Engineer: What surface does this nanobody cover on its target, the ribonuclease P protein component from Rhodospirillales?

Target: MAAPDHEVGRLMRRPEFLAVAGTRRKHVAPGLILQVRRHDDKQRPAVGGPPIRFGLTASRKVGNAVVRNRARRRLREAARQLLSTHAAPGHDFVLVARGGTAERPWTDLLGDLTAGLKRLGLWREAEG

Starting nanobody: QVQLVESGGGSVQAGGSLRLSCAASGVTLSNYEAGWFRQAPGKQREFVAAISRSGSSTYYADSVKGRFTITRDNAKNTMYLQMDSLKPEDTAVYYCNAFLTVDGVNYFLYWGQGTQVTVSS

Computed backbone of the complex, before any changes:
Amino acid sequence: MAAPDHEVGRLMRRPEFLAVAGTRRKHVAPGLILQVRRHDDKQRPAVGGPPIRFGLTASRKVGNAVVRNRARRRLREAARQLLSTHAAPGHDFVLVARGGTAERPWTDLLGDLTAGLKRLGLWREAEG
Amino acid sequence: QVQLVESGGGSVQAGGSLRLSCAASGVTLSNYEAGWFRQAPGKQREFVAAISRSGSSTYYADSVKGRFTITRDNAKNTMYLQMDSLKPEDTAVYYCNAFLTVDGVNYFLYWGQGTQVTVSS
Repeated sequence: MAAPDHEVGRLMRRPEFLAVAGTRRKHVAPGLILQVRRHDDKQRPAVGGPPIRFGLTASRKVGNAVVRNRARRRLREAARQLLSTHAAPGHDFVLVARGGTAERPWTDLLGDLTAGLKRLGLWREAEG
Repeated sequence: QVQLVESGGGSVQAGGSLRLSCAASGVTLSNYEAGWFRQAPGKQREFVAAISRSGSSTYYADSVKGRFTITRDNAKNTMYLQMDSLKPEDTAVYYCNAFLTVDGVNYFLYWGQGTQVTVSS
């Protein structure tokens, strides 16, 4: 069976970020921390809502504003490349920047996200 | 030795009310944001409510907005969750916590052991 691409939305509201972090489901990798929350039956995306959403965070421990903006941009691009095709639908994710996120080799950063999805049991193979 | 201890849980009929308390010791709660989470059997832990250090800002999950009210009394080192118009879906173990948010990153530092809330129809 082909694994269809899924619409990917964004987390924007503080309660959404708190909900994801509070599940305590996460994977820690050198380039990011991947946190996840499964949608409830009563919170399943409505018709027309995105089955996958993600948020980005970077604290001052990551670096100055330039470093944090670079880290966020890199995590956003990694999410854009991988989540639509490879993330299990029905989940919210938060990608948390680490001290190394801004400078980690790109293929390693993509590998970190891939490993996080696989470790959490949420990786879907692309259709061949 | 930081402790957060929840109390006030119990059984009520649908439509009823309960007030949960979370008393802190070994830590000055006013230095932290505070929150409530809940977990029903077979479900993941769910965000319920959070309150800023001063109490000036509150946040609620959509499923409880308008029915639940989080408050804090920093002089008593305690926070509260008033739960009104309770539904069977609110049945869960309720956990309080103390946390910090730094540049949008949440650090959940201390958790209570939980108090059971059961709402029968």

Analyst: It covers a helix near the N-terminus, neighbouring strands and a loop, where arginines surround nonpolar patches. Every structure and outcome here comes from computer prediction, with nothing measured in an assay. Numbering runs sequentially along each chain, without an antibody scheme.

Engineer: Each mutant is compared with the reference, the best design so far. What does the binder swap E33→W do in CDR1?

Analyst: It gives a large predicted loss. E33 forms a salt bridge with target R14, and with tryptophan the model finds no reliable pose. Removing the arginine's charge partner is a plausible cause.

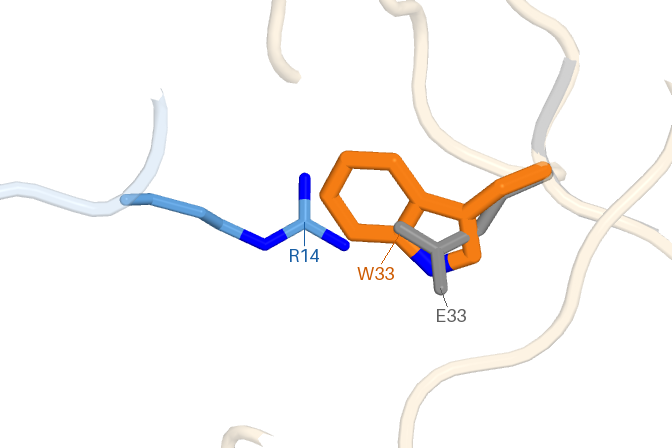
E33→W overlaid on the reference pose by target R14, with the old side chain gray, the new orange and the target blue. Each close-up shows one of several predicted models, with close polar atoms joined by dashes; the description keeps to bonds found in a majority of the models.

Engineer: And Y59→W in CDR2?

Analyst: That is predicted to improve binding, and becomes the reference. Tyrosine rests against target R14, while tryptophan also reaches P15. Its broader ring probably covers more of the start of the helix.

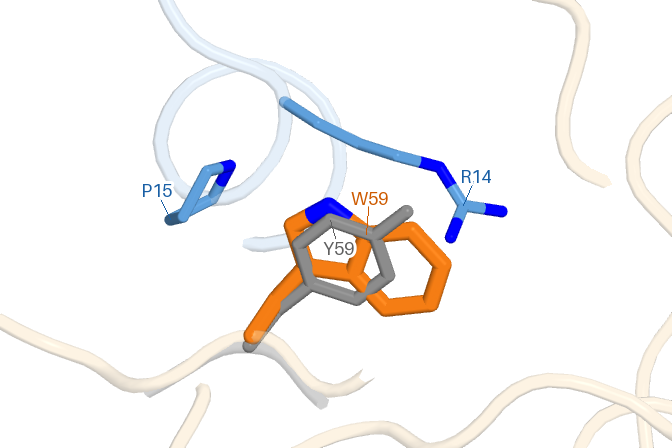
Y59→W beside target R14 and P15.

Engineer: What about F99→Y in CDR3?

Analyst: The predicted loss is large. F99 lies against target L18, and the mutant has no dependable pose. Tyrosine adds only a hydroxyl, so I infer that this nonpolar spot lacks room or a hydrogen-bond partner for it.

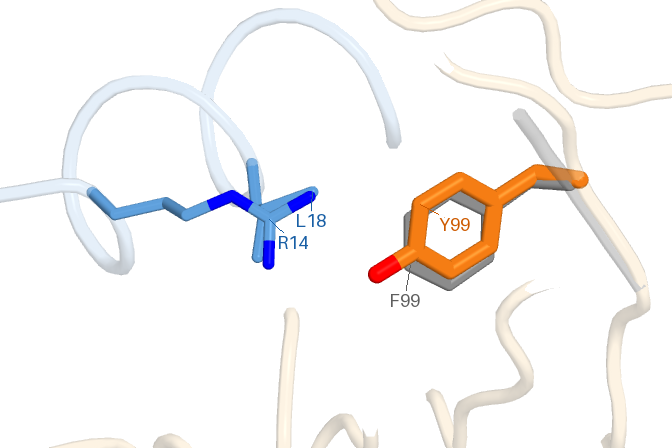
F99→Y overlaid on the reference pose by target R14 and L18.

Engineer: Suppose E33→D and W59→Y come together with V102→I in CDR3.

Analyst: They are predicted to impair binding severely, leaving the pose uncertain. Aspartate keeps the charge facing target R14 but shortens its reach, and tyrosine undoes the earlier gain. V102 only grazes target S59. The swaps' separate effects are unknown.

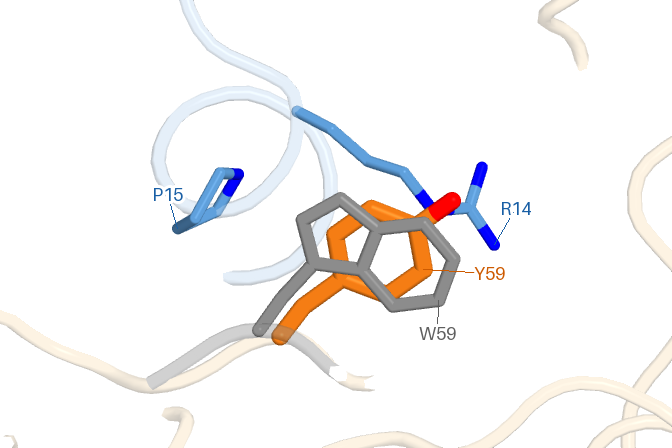
W59→Y beside target R14 and P15.

Engineer: How do T101→V, V102→I and F108→Y fare, all in CDR3?

Analyst: They bring a large predicted loss, without a trustworthy pose. Valine lacks the hydroxyl threonine can use to hydrogen-bond target R14. Tyrosine adds one where F108 meets nonpolar target L18, A21 and G22. Either could matter, as could the bulkier isoleucine.

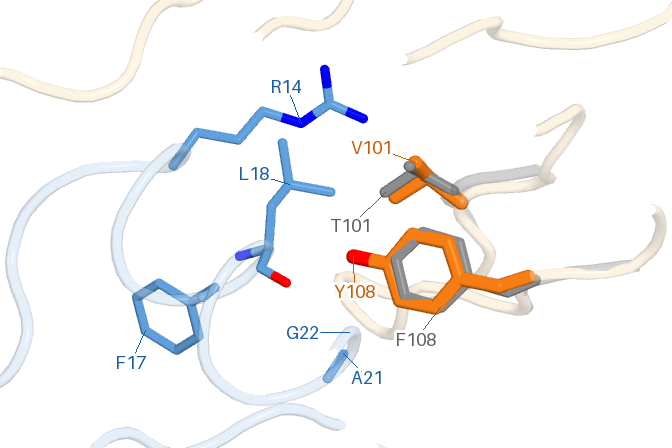
F108→Y and T101→V overlaid on the reference pose by target R14, F17, L18, A21 and G22.

Engineer: Take E33→D and F99→L, with D103→N in CDR3.

Analyst: Predicted binding falls steeply, and no convincing pose emerges. D103 makes a salt bridge and a backbone hydrogen bond with target R60, and neutral asparagine cannot supply that charge. The other swaps shrink the partners of target R14 and L18, so the cause stays open.

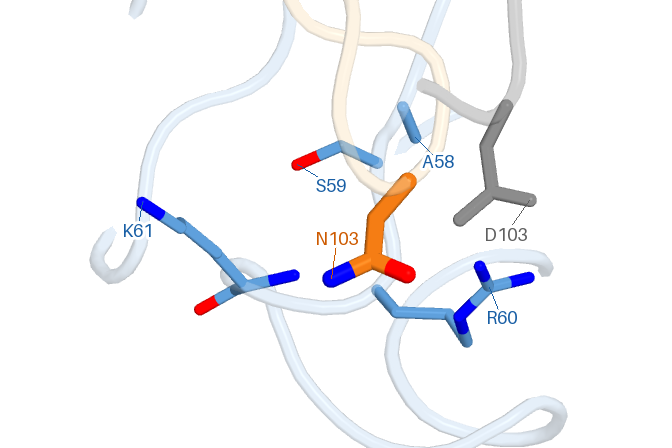
D103→N overlaid on the reference pose by target A58, S59, R60 and K61.

Engineer: What does N106→F do in CDR3?

Analyst: It gives a large predicted gain and joins W59 in the reference. Asparagine touches only target L18, whereas phenylalanine nestles against R14, F17, L18 and A21. An aromatic ring probably suits this largely hydrophobic helix face better than a small polar amide.

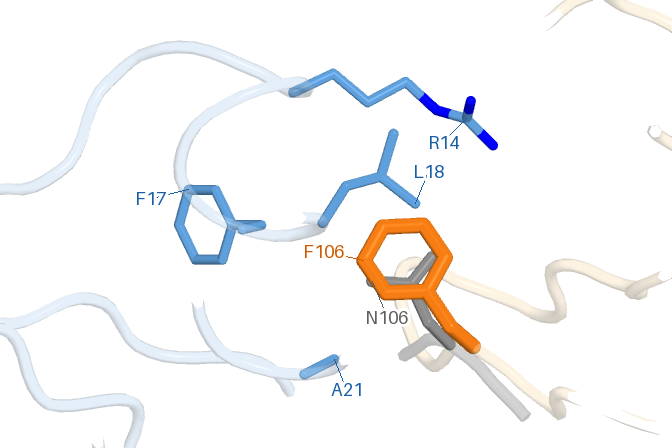
N106→F among target R14, F17, L18 and A21.

Engineer: And E33→W on this reference?

Analyst: It is predicted to impair binding heavily. This time there is a pose, with tryptophan leaning on target R14. But the salt bridge disappears, as does the hydrogen bond from binder T101 to that arginine. Packing apparently cannot replace them in this setting.

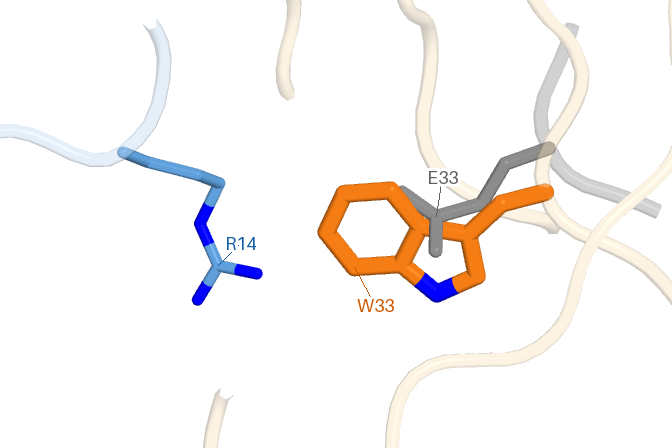
E33→W beside target R14.

Engineer: How about F106→V?

Analyst: A large predicted loss follows. Valine keeps target L18 and A21 but no longer reaches R14 or F17, and binder F108 loses touch with target L18. Being hydrophobic seems insufficient without the ring's reach.

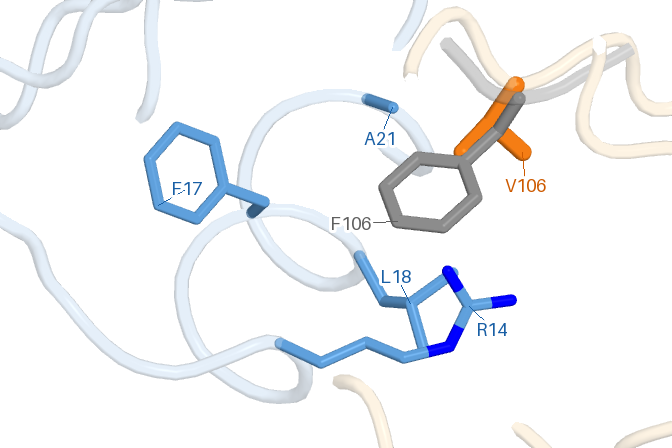
F106→V among target R14, F17, L18 and A21.

Engineer: What happens with F99→W, T101→I and F108→L?

Analyst: Together they cause a large predicted loss. W99 still meets target L18, but I101 merely brushes target R14, without the hydrogen bond. L108 retains only target A21, which binder F106 now misses. New framework contacts, from Q44 and W111 to target R37 and R24 respectively, apparently fail to offset the thinner helix coverage.

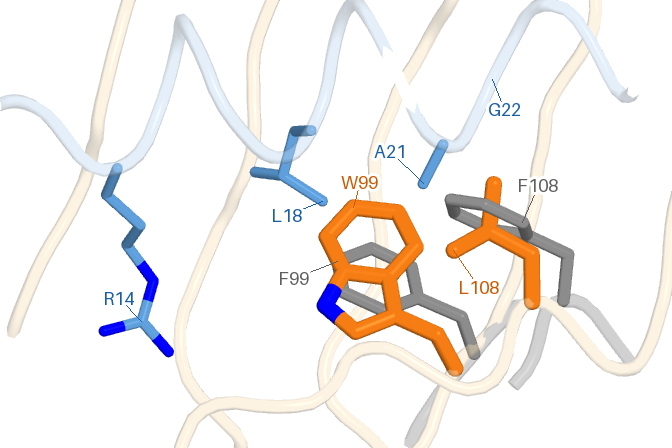
F108→L and F99→W near target R14, L18, A21 and G22.

Engineer: And G104→N in CDR3?

Analyst: Predicted binding is essentially unchanged, so the reference stays. Glycine skims target T57, and asparagine skims both T57 and R14. Binder V102 and V105 settle against target S59 and T57 respectively, while binder D103 loses packing against target R60. These small shifts may cancel.

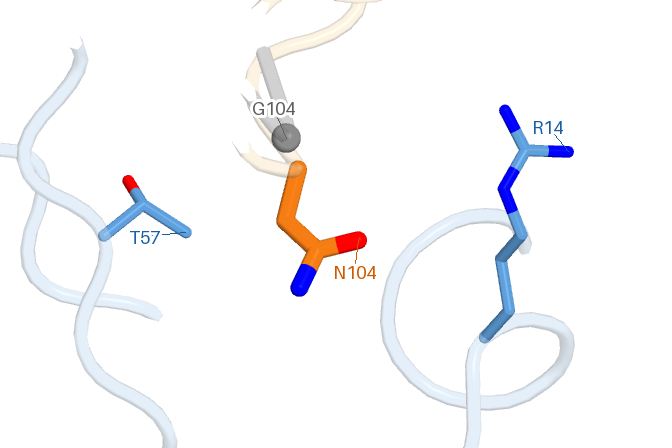
G104→N near target R14 and T57.

Engineer: What of E33→K, T101→S and F108→W?

Analyst: The result is a large predicted loss, with no credible pose. Lysine puts a positive charge where glutamate pairs with target R14, which could repel it. Serine drops a methyl beside that arginine, and tryptophan may crowd the helix, but no swap is isolated.

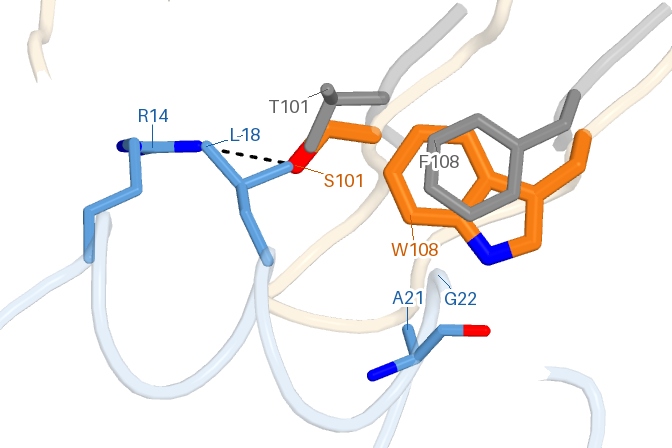
F108→W and T101→S overlaid on the reference pose by target R14, L18, A21 and G22.

Engineer: Consider E33→Y, F99→W and G104→L.

Analyst: This mutant is predicted to impair binding greatly. L104 gains target R14 and F17, and W99 keeps target L18, but Y33 makes no stable contact. Target R14 loses both that salt bridge and the hydrogen bond from binder T101, which may outweigh the added packing.

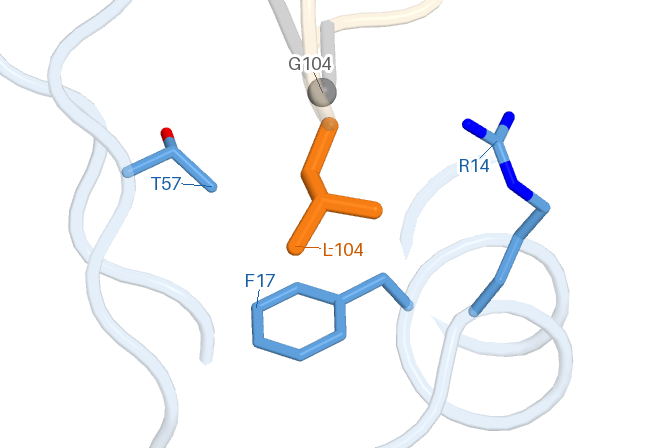
G104→L near target R14, F17 and T57.

Engineer: And E33→W, G104→N and V105→Y, the latter in CDR3?

Analyst: That is a predicted gain, and all three enter the reference. Where valine only skims the target, Y105 lies against target I33, S59 and V96. N104 meets target F17 and forms a backbone hydrogen bond with T57. W33 trades the salt bridge for packing against target R14.

The loop's other contacts rearrange. Binder D103 leaves target S59 and R60 and makes a backbone hydrogen bond with R14, while binder V102 and Y107 engage target R60. This may compensate for the missing glutamate, but it does not show that W33 itself helps.

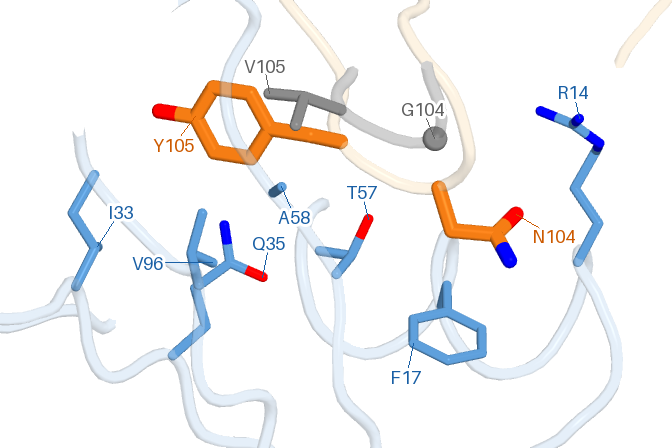
V105→Y and G104→N among target R14, F17, I33, Q35, T57, A58 and V96.

Engineer: What does Y105→V do by itself?

Analyst: It is predicted to impair binding. Valine keeps target S59 but gives up I33 and V96. The hydrogen bonds from binder N104 to target T57 and from binder Y107 to target R60 also vanish. So tyrosine contributes here, probably by reaching the strands and steadying the loop.

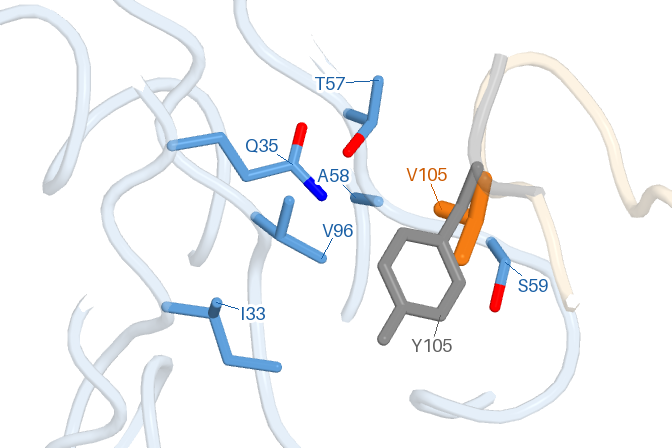
Y105→V near target I33, Q35, T57, A58, S59 and V96.

Engineer: And Y107→W in CDR3?

Analyst: That yields a predicted loss. Tyrosine hydrogen-bonds to the backbone of target R60, while tryptophan, lacking the hydroxyl, just grazes target S59. Binder N104 also loses its bond to target T57, and binder F106 its contact with target A21, suggesting that the disturbance spreads.

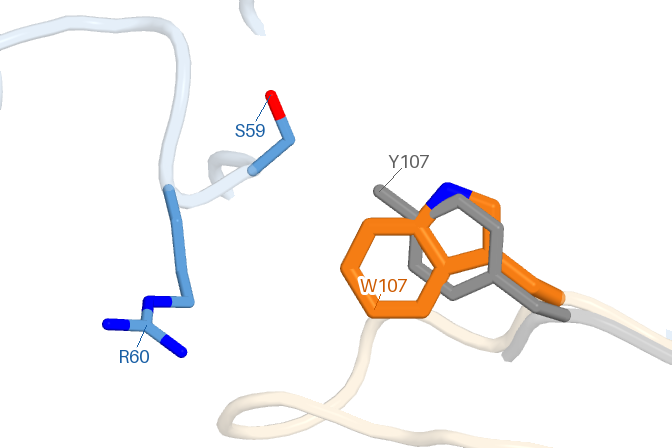
Y107→W beside target S59 and R60.

Engineer: How do D103→Q, Y105→N and F106→W fare?

Analyst: They produce a large predicted loss and an unresolved pose. Glutamine removes the charge that D103 now pairs with target R68, asparagine removes the ring lying on the strands, and tryptophan may overfill the space by target F17, L18 and A21. Any of these could be responsible.

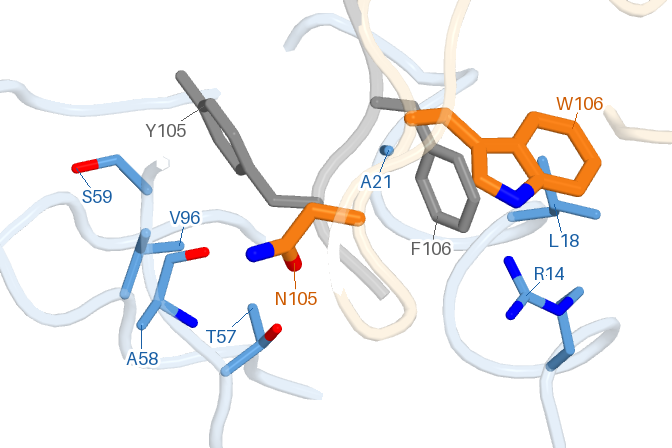
F106→W and Y105→N overlaid on the reference pose by target R14, L18, A21, T57, A58, S59 and V96.

Engineer: Which design comes out best overall?

Analyst: The one carrying E33→W, Y59→W, G104→N, V105→Y and N106→F. It shows a large predicted gain over the start, with a confidently modelled interface.

Best design: QVQLVESGGGSVQAGGSLRLSCAASGVTLSNYWAGWFRQAPGKQREFVAAISRSGSSTWYADSVKGRFTITRDNAKNTMYLQMDSLKPEDTAVYYCNAFLTVDNYFYFLYWGQGTQVTVSS

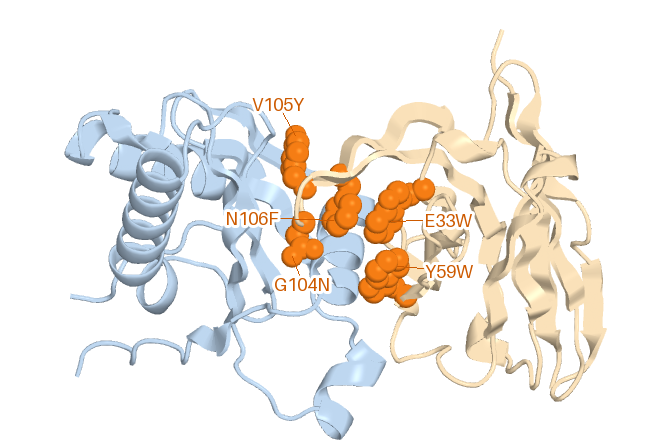
The final complex, with the target pale blue, the binder pale orange and side chains differing from the start as orange spheres.

Engineer: So what does this target want from a binder?

Analyst: The predictions favor aromatic rings along its helix: binder W59 on target R14 and P15, F106 on F17, L18 and A21, and F99 beside L18. They also favor binder Y105 on target I33 and V96, and Y107, whose hydroxyl can reach the backbone of target R60.

The best design keeps binder F108 on the helix and polar partners for the target's arginines: T101 for R14, D103 for R68 and framework D62 for R13. F108, T101 and D103 change only in combinations, so their individual importance is less certain, and D62 is untested.

The predictions argue against tyrosine at binder position 99, valine at 105 or 106, and tryptophan at 107. They also favor keeping binder E33 opposite target R14 unless CDR3 changes with it, since W33 features in a predicted gain only alongside N104 and Y105.